# Pairing a minibinder with a strand of an F420 reductase

A lone cysteine sits at the end of a valine-rich strand in our target, an NADPH-dependent F420 reductase from Chloroflexota (possibly just one domain of it). An 87-residue minibinder lays its first strand alongside, pairing backbone to backbone, while its helix and loops meet the surrounding surface. Every structure and outcome here comes from a prediction model, and no binding was measured.

Target: MEGDVVVCSDHAAAKKIVMDLADQIKDLRGVDGGSLANAKYVEQITPLLVNINRIYKTHSSIKIVGI

Starting binder: NSKSKISEPVKIVAFLFARGEGPGPLSKITLDGKKKSVTLKKIRKAKSAKARKQRKQLKKLAKKFAKENYGEDVEIINEDEDDDDDN

Co-folded model of the target and the binder:
Amino acid sequence: MEGDVVVCSDHAAAKKIVMDLADQIKDLRGVDGGSLANAKYVEQITPLLVNINRIYKTHSSIKIVGI
Amino acid sequence: NSKSKISEPVKIVAFLFARGEGPGPLSKITLDGKKKSVTLKKIRKAKSAKARKQRKQLKKLAKKFAKENYGEDVEIINEDEDDDDDN
Repeated sequence: MEGDVVVCSDHAAAKKIVMDLADQIKDLRGVDGGSLANAKYVEQITPLLVNINRIYKTHSSIKIVGI
Repeated sequence: NSKSKISEPVKIVAFLFARGEGPGPLSKITLDGKKKSVTLKKIRKAKSAKARKQRKQLKKLAKKFAKENYGEDVEIINEDEDDDDDN
């Protein structure tokens, strides 16, 4: 099973270092999530999918395709 | 030359998404250079042993990084105490 560590920061070099740390973990990769302000969008994925799962009575998820 | 690329008060937020673990990220890690702190938040329970191991490894690396860059007095804030049941 593979996973993504989405990293948000206004500092490009610091963001890269943390992404490289994520890459050291088996079956994980670092993903550039953009600026620090984008962290709030990443947090909102959970409540969105929780509501969708309630509507459809299922366990949906989201994955990033194309990277 | 400079051995620290994070000497300024920089904030970094990382989210762990483990494939097949349901809606959204399992964990949020905040590295706050201004406060010299690392916050470890469990958002959702990890259902697989692999995902639990990945979370533990990421937490360990984040703590090590914070101590190396912020100093030995870094504050480690573990906010996952109210979600301590797994499986």

All edits are to the binder, and each mutant is built on, and compared with, the best design so far.

## The paired strand and its flanks

We begin with L16F+K28Q+L61F. The binder's Leu16 touches target Leu28, its Lys28 forms a salt bridge with target Glu43, and its Leu61 meets target Ile25. The prediction hardly moves, so the starting design stays. The salt bridge goes while Phe61 adds target Leu21, possibly an even trade.

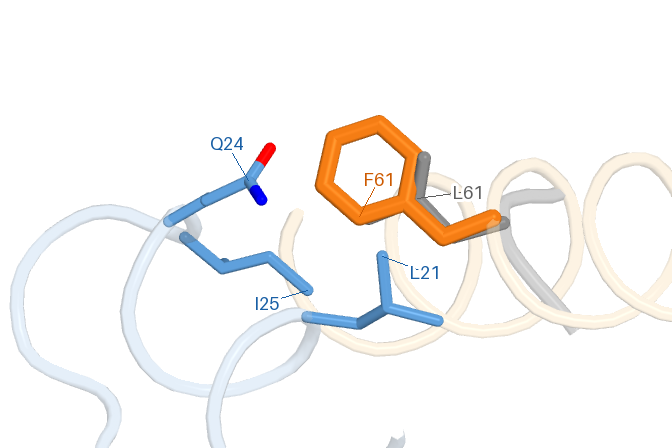
L61F beside target Leu21, Gln24 and Ile25, with the old side chain gray, the new one orange and target residues blue. Here and below, any dashes link polar atoms that lie close in one sampled model; the text counts only contacts that most of the models share.

A14I+F17L changes the strand itself, where Ala14 only grazes the target's valines and Phe17 lies against target Asp4, Val6, Val42 and Ile45. This mutant is a better predicted binder, and both edits are carried forward. Ile14 reaches target Val18, Leu17 keeps its backbone bond to target Asp4 and turns toward Ile62, and the binder's Pro23 gains a backbone bond to target Thr46. Filling space at 14, trimming bulk at 17, or both may seat the strand better.

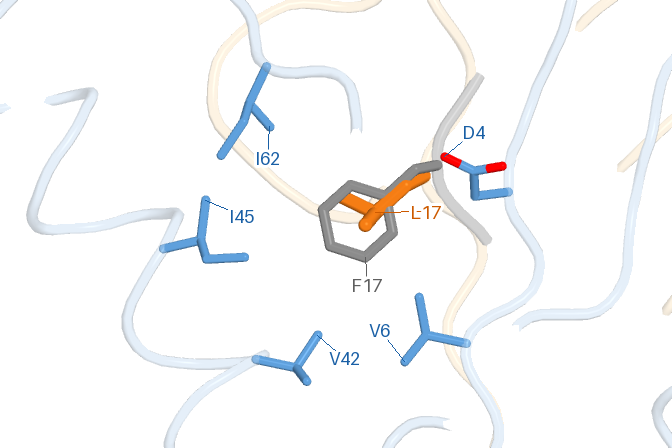
F17L among target Asp4, Val6, Val42, Ile45 and Ile62.

I14R+P23W replaces the isoleucine on target Val18 and the proline on target Thr46, Leu49 and Val50. It comes out far behind in the prediction. The binder shifts, neither new side chain packs well, and its Lys11 loses a backbone bond to target Ser9. A charge among valines and a large ring in the loop are both plausible culprits.

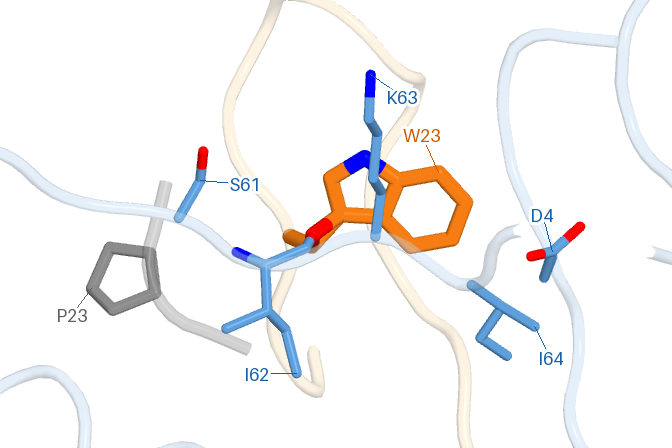
P23W near target Asp4, Ser61, Ile62, Lys63 and Ile64, with the old binder laid onto the new pose.

In L17K+L61I, the outgoing leucines touch target Asp4 and Ile62 from the strand, and Leu21 and Ile25 from the helix. The pair is expected to hurt. Lys17 hydrogen-bonds to target Ser61 but gives up the packing, and Ile61 loses target Ile25. One polar bond probably cannot repay the lost hydrophobic contact.

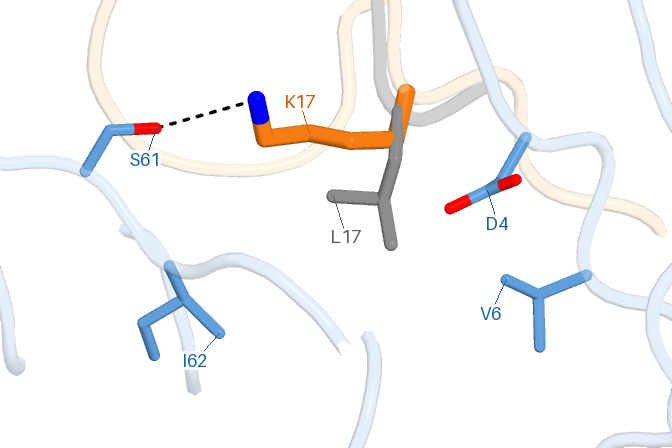
L17K with target Asp4, Val6, Ser61 and Ile62.

K11L+L17W+G24H alters Lys11, which meets target Ser9 and Leu36, the same Leu17, and Gly24, which skims the target helix around Thr46. The result is a much poorer predicted binder. Leu11 preserves the old contacts, Trp17 moves from target Ile62 to Ile45, and His24 presses on target Thr46. Two added rings may crowd that helix.

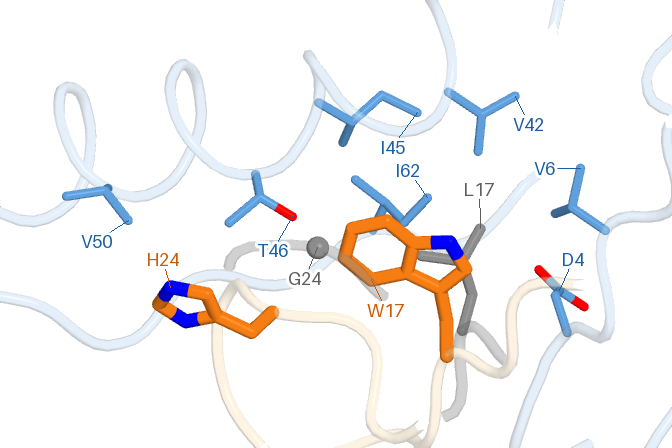
L17W and G24H amid target Val42, Ile45, Thr46, Val50 and Ile62.

## The loop along the target helix, and the binder's helix

P25A+K28R+L58N takes a proline that brushes target Val42, Ile45 and Thr46, the lysine paired with target Glu43, and a leucine on target Val5 and Ile25. Predicted binding falls sharply. No reliable pose emerges, so the contacts cannot explain it, though asparagine is chemically a poor match for Leu58's greasy neighbors.

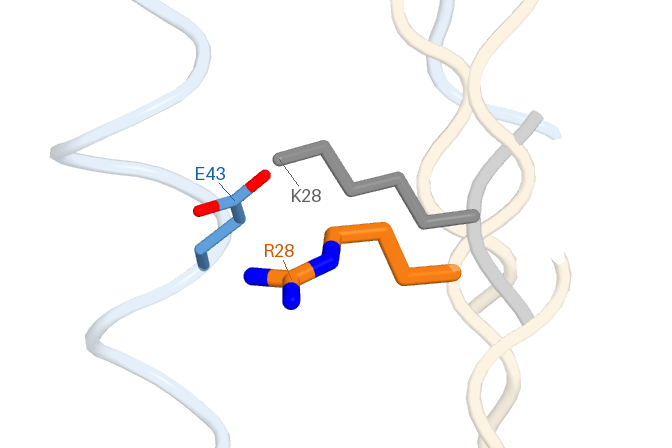
K28R beside target Glu43.

K11Q+P25E+I43A revisits Lys11, on target Ser9 and Leu36, along with Pro25 and Ile43, both just within reach of target Thr46. The mutant lands far behind in the prediction. Gln11 holds the same contacts, Ala43 has no lasting partner, and the backbone bond to target Thr46 passes from Pro23 to Glu25. An acid near target Glu43 might be unwelcome, but the contacts say little.

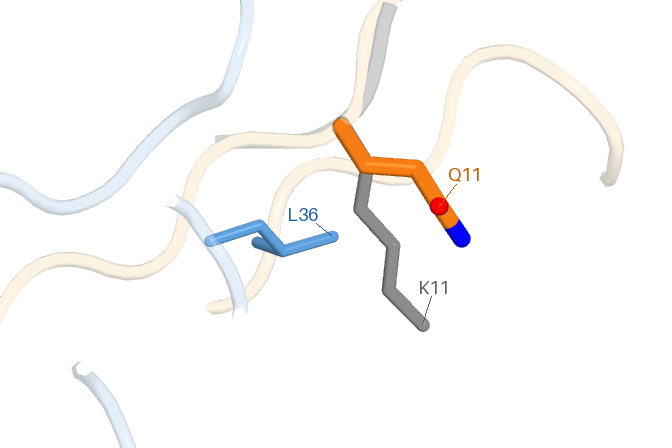
K11Q against target Leu36.

With L16H+K47L+Q54Y, two of the old residues, Leu16 and Gln54, rest on target Leu28, while Lys47 has no regular partner. These edits are expected to hurt badly. The model cannot place the binder with confidence, so it is only a guess that two rings overfill the space around target Leu28.

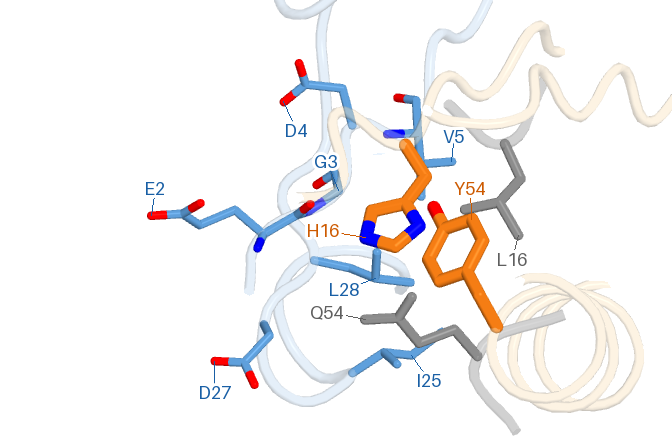
Q54Y and L16H near target Asp4, Val5, Ile25, Asp27 and Leu28, with the mutant laid onto the earlier pose.

## The ends and middle of the strand

V10A+I12L+R19P edits both ends. Val10 touches target His11, Ile12 covers target Ser9, Ala14 and Val18, and Arg19 bonds to the target's Glu2 backbone while sitting close to its Lys63. The mutant comes out ahead in the prediction and becomes the best design so far. Ala10 and Leu12 keep their partners, and Pro19 loses the bond but nestles against target Met1, Glu2 and Lys63. The binder's Ile14, Leu17 and Gly20 gain target Val7, Ile64 and Ser61, respectively. Relief of charge repulsion may contribute, though no edit is isolated.

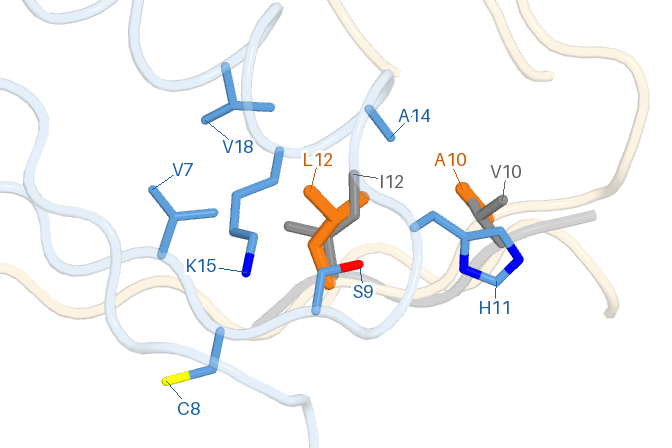
I12L and V10A with target Val7, Ser9, His11, Ala14, Lys15 and Val18.

Next is V13L+L16I+L61F. Val13 pairs with the target's Cys8 and touches its Leu36 and Ala39, Leu16 now only skirts target Leu28, and Leu61 lies on target Leu21 and Ala22. Predicted binding is about level, and nothing is kept. Leu13 reproduces valine's contacts, Ile16 stays peripheral, and Phe61 spans target Leu21 and Ile25. These positions seem to tolerate some hydrophobic exchange.

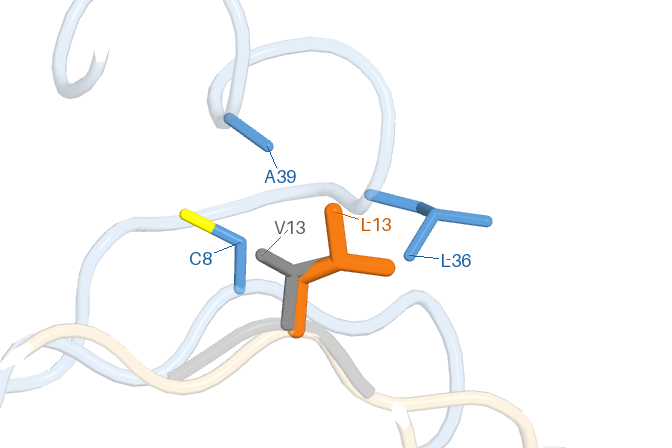
V13L beside target Cys8, Leu36 and Ala39.

I14V+P23F+L58V changes the residues on target Val7 and Val18, on Thr46, Leu49 and Val50, and on Val5, respectively. It is a poorer predicted binder. Val14 falls short of target Val18 and Val58 scarcely reaches target Val5, while Phe23 trades target Leu49 for Asn53 and His59. The shorter side chains probably leave gaps.

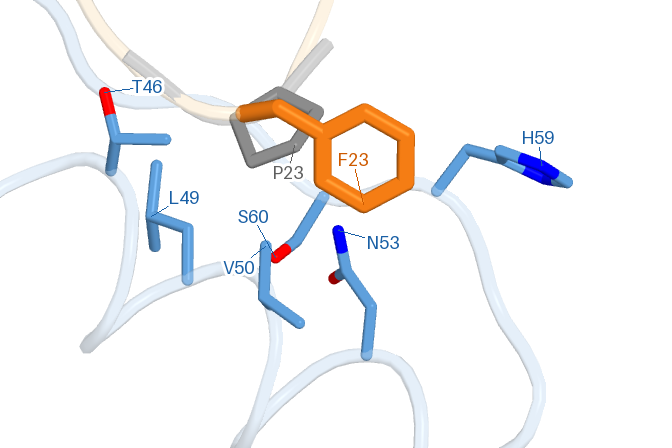
P23F among target Thr46, Leu49, Val50, Asn53, His59 and Ser60.

I14L+P25Q+L58I swaps Ile14 and Leu58, both on the target's valines, for their isomers, and replaces Pro25 at the edge of the target helix. The prediction puts it far behind. Leu14 adds target Val5, Ile58 retains it, and Gln25 hydrogen-bonds to target Val42, Glu43 and Thr46. However, the binder's Leu17 loses target Ile64 and its Pro23 loses the Thr46 bond. New bonds may come at the cost of loop geometry, but the size of the drop is unexplained.

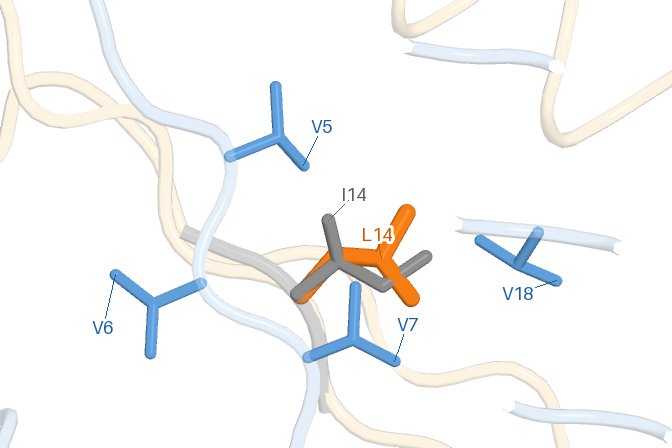
I14L against target Val5, Val6, Val7 and Val18.

I6A+I14P+F65L involves Ile6 on target Ala14, Ile14 on target Val7 and Val18, and Phe65 on target Ala14, Ile17 and Val18. A much poorer predicted binder results. Ala6 loses contact, Pro14 barely meets the valines, and Leu65 settles on target Leu21. Proline is the natural suspect, since it lacks an amide hydrogen and distorts strands.

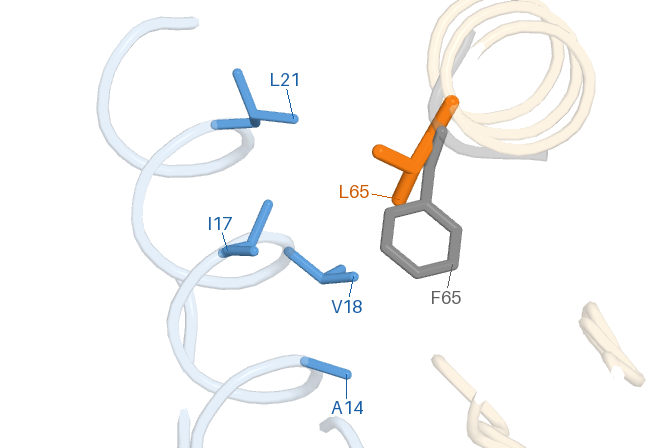
F65L near target Ala14, Ile17, Val18 and Leu21.

V13T+I14A+P19R puts a polar group where Val13 meets target Leu36 and Ala39, and undoes the isoleucine on target Val7 and Val18 and the proline by target Met1, Glu2 and Lys63. This combination is expected to hurt. Thr13 loses target Leu36 and Ala14 makes only glancing contact, although Arg19 regains its bond to target Glu2. Thinner packing along the strand is the likely cost.

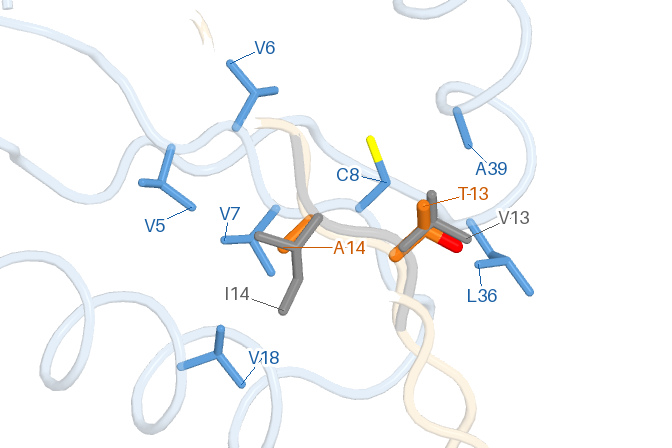
V13T and I14A with target Val7, Cys8, Val18, Leu36 and Ala39.

## Around the rim of the interface

In E8Q+L16R+Q54N, Glu8 and Leu16 only brush the target, at His11 and around Gly3, whereas Gln54 bonds to the target's Asp27 backbone and touches its Leu28. The mutant falls behind in the prediction. Gln8 has no steady partner, and both Arg16 and Asn54 touch target Leu28, but the Asp27 bond is gone. Asparagine may simply be too short.

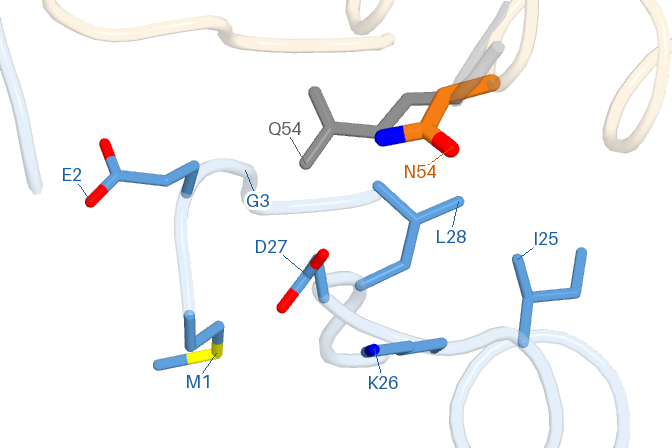
Q54N near target Met1, Ile25, Lys26, Asp27 and Leu28.

A10S+F15Y adds hydroxyls to Ala10, on target His11, and Phe15, which pairs with target Val6 and covers Ala39, Val42 and Glu43. The prediction is essentially unchanged, and neither edit is kept. The old contacts survive, and Tyr15 adds hydrogen bonds to target Ala39 and Glu43, which perhaps only replace bonds to water.

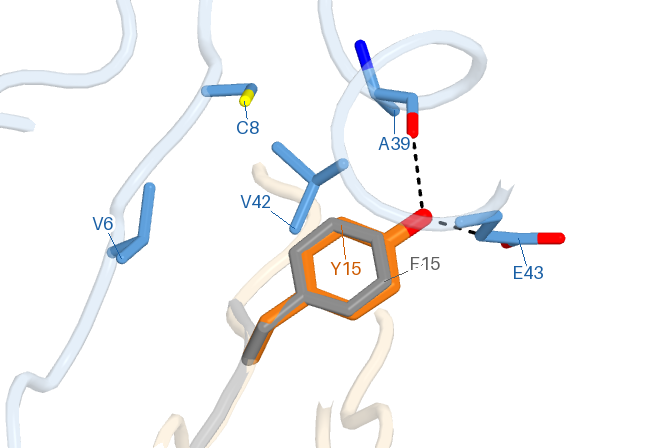
F15Y with target Val6, Cys8, Ala39, Val42 and Glu43.

G20M+P25L replaces Gly20, whose backbone bonds to target Ser61, and the lightly touching Pro25. It comes out roughly even in the prediction and is not adopted. Met20 finds target Met1, and Leu25 rests on target Val42 and Glu43, but the binder's strand loses target Val7, Leu36 and Ile64. Gains and losses appear to cancel.

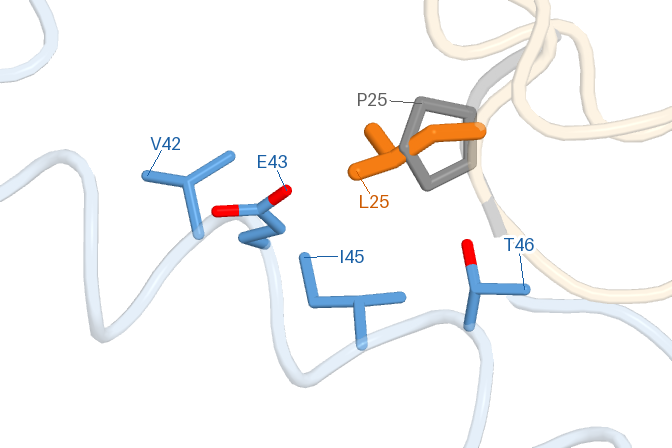
P25L beside target Val42, Glu43, Ile45 and Thr46.

I6A+S7I+F65L again removes Ile6 from target Ala14 and Phe65 from target Ala14, Ile17 and Val18, and also changes Ser7, which has no steady contact. It is a better predicted binder, and all three edits stay. Ala6 touches target Ala13, Leu65 meets target Leu21, and Ile7 covers target Ala14 and Ile17, plausibly taking over from the ring. I6A and F65L also accompanied I14P, so that earlier loss probably reflects the proline, the absence of Ile7, or both.

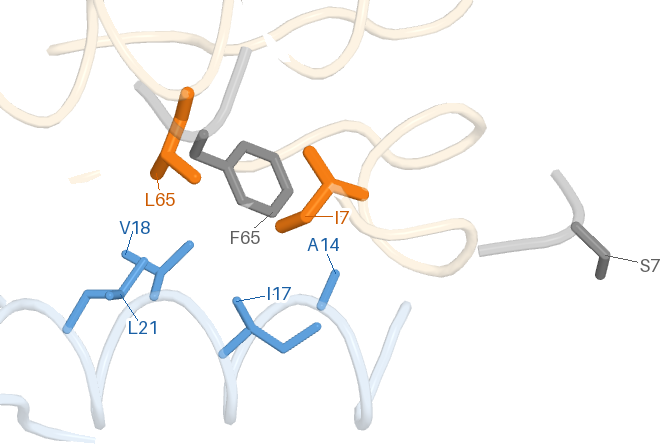
F65L and S7I against target Ala14, Ile17, Val18 and Leu21.

A6K+P23T changes the alanine on target Ala13 and the proline on target Thr46, Leu49 and Val50. Here the prediction comes out behind. Lys6 only grazes target Ile17, and Thr23 keeps the packing but loses the backbone bond to target Thr46. Proline may have been holding the loop in shape for that bond.

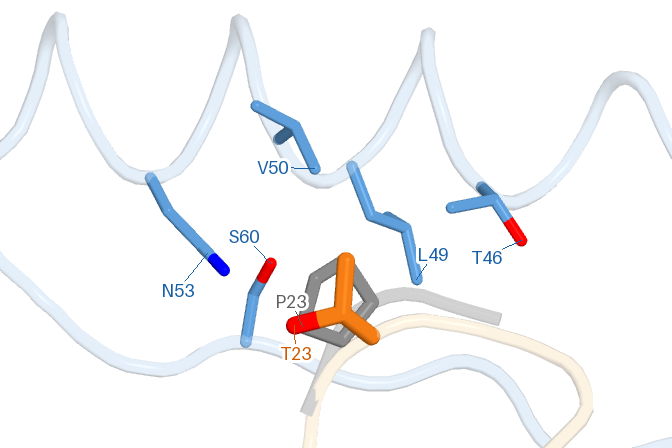
P23T among target Thr46, Leu49, Val50, Asn53 and Ser60.

## What the target wants

The best design overall carries I6A+S7I+V10A+I12L+A14I+F17L+R19P+F65L. It is a far better predicted binder than the start, with a confidently modelled interface.

Final binder: NSKSKAIEPAKLVIFLLAPGEGPGPLSKITLDGKKKSVTLKKIRKAKSAKARKQRKQLKKLAKKLAKENYGEDVEIINEDEDDDDDN

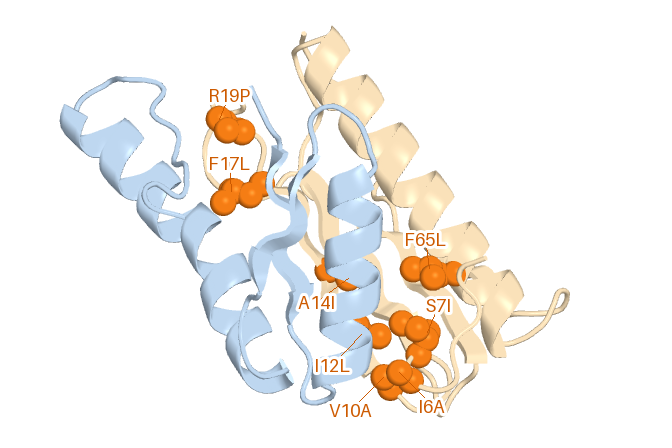
The final complex, with the target pale blue, the binder pale orange and side chains that differ from the start as orange spheres.

The predictions favor an unbroken binder strand whose positions 11, 13, 15 and 17 bond through the backbone to target Ser9, Cys8, Val6 and Asp4. Its core side chains should be hydrophobic: leucine at 12, valine or leucine at 13, isoleucine at 14 against target Val7 and Val18, phenylalanine or tyrosine at 15, and leucine at 17 against target Ile62 and Ile64.

Around that strand, they favor binder prolines at 19, by target Lys63, and at 23, on target Thr46, Leu49 and Val50. The binder's Ile7, Leu58, Leu61 and Leu65 cover the hydrophobic patch formed by target Val5, Ala14, Ile17, Leu21 and Ile25. At the rim, its Gln54 reaches the target's Asp27 backbone, while its Lys28 salt bridge to target Glu43 appears dispensable.

The predictions argue against charge or proline at binder position 14, lysine or tryptophan at 17, replacing Pro23, polar residues at 25, and shortening the side chain at 54 or 58. Since every mutant combines edits, these are tendencies, but extra hydrogen bonds repeatedly bring no predicted gain, and close hydrophobic fit along the strand looks like the better guide.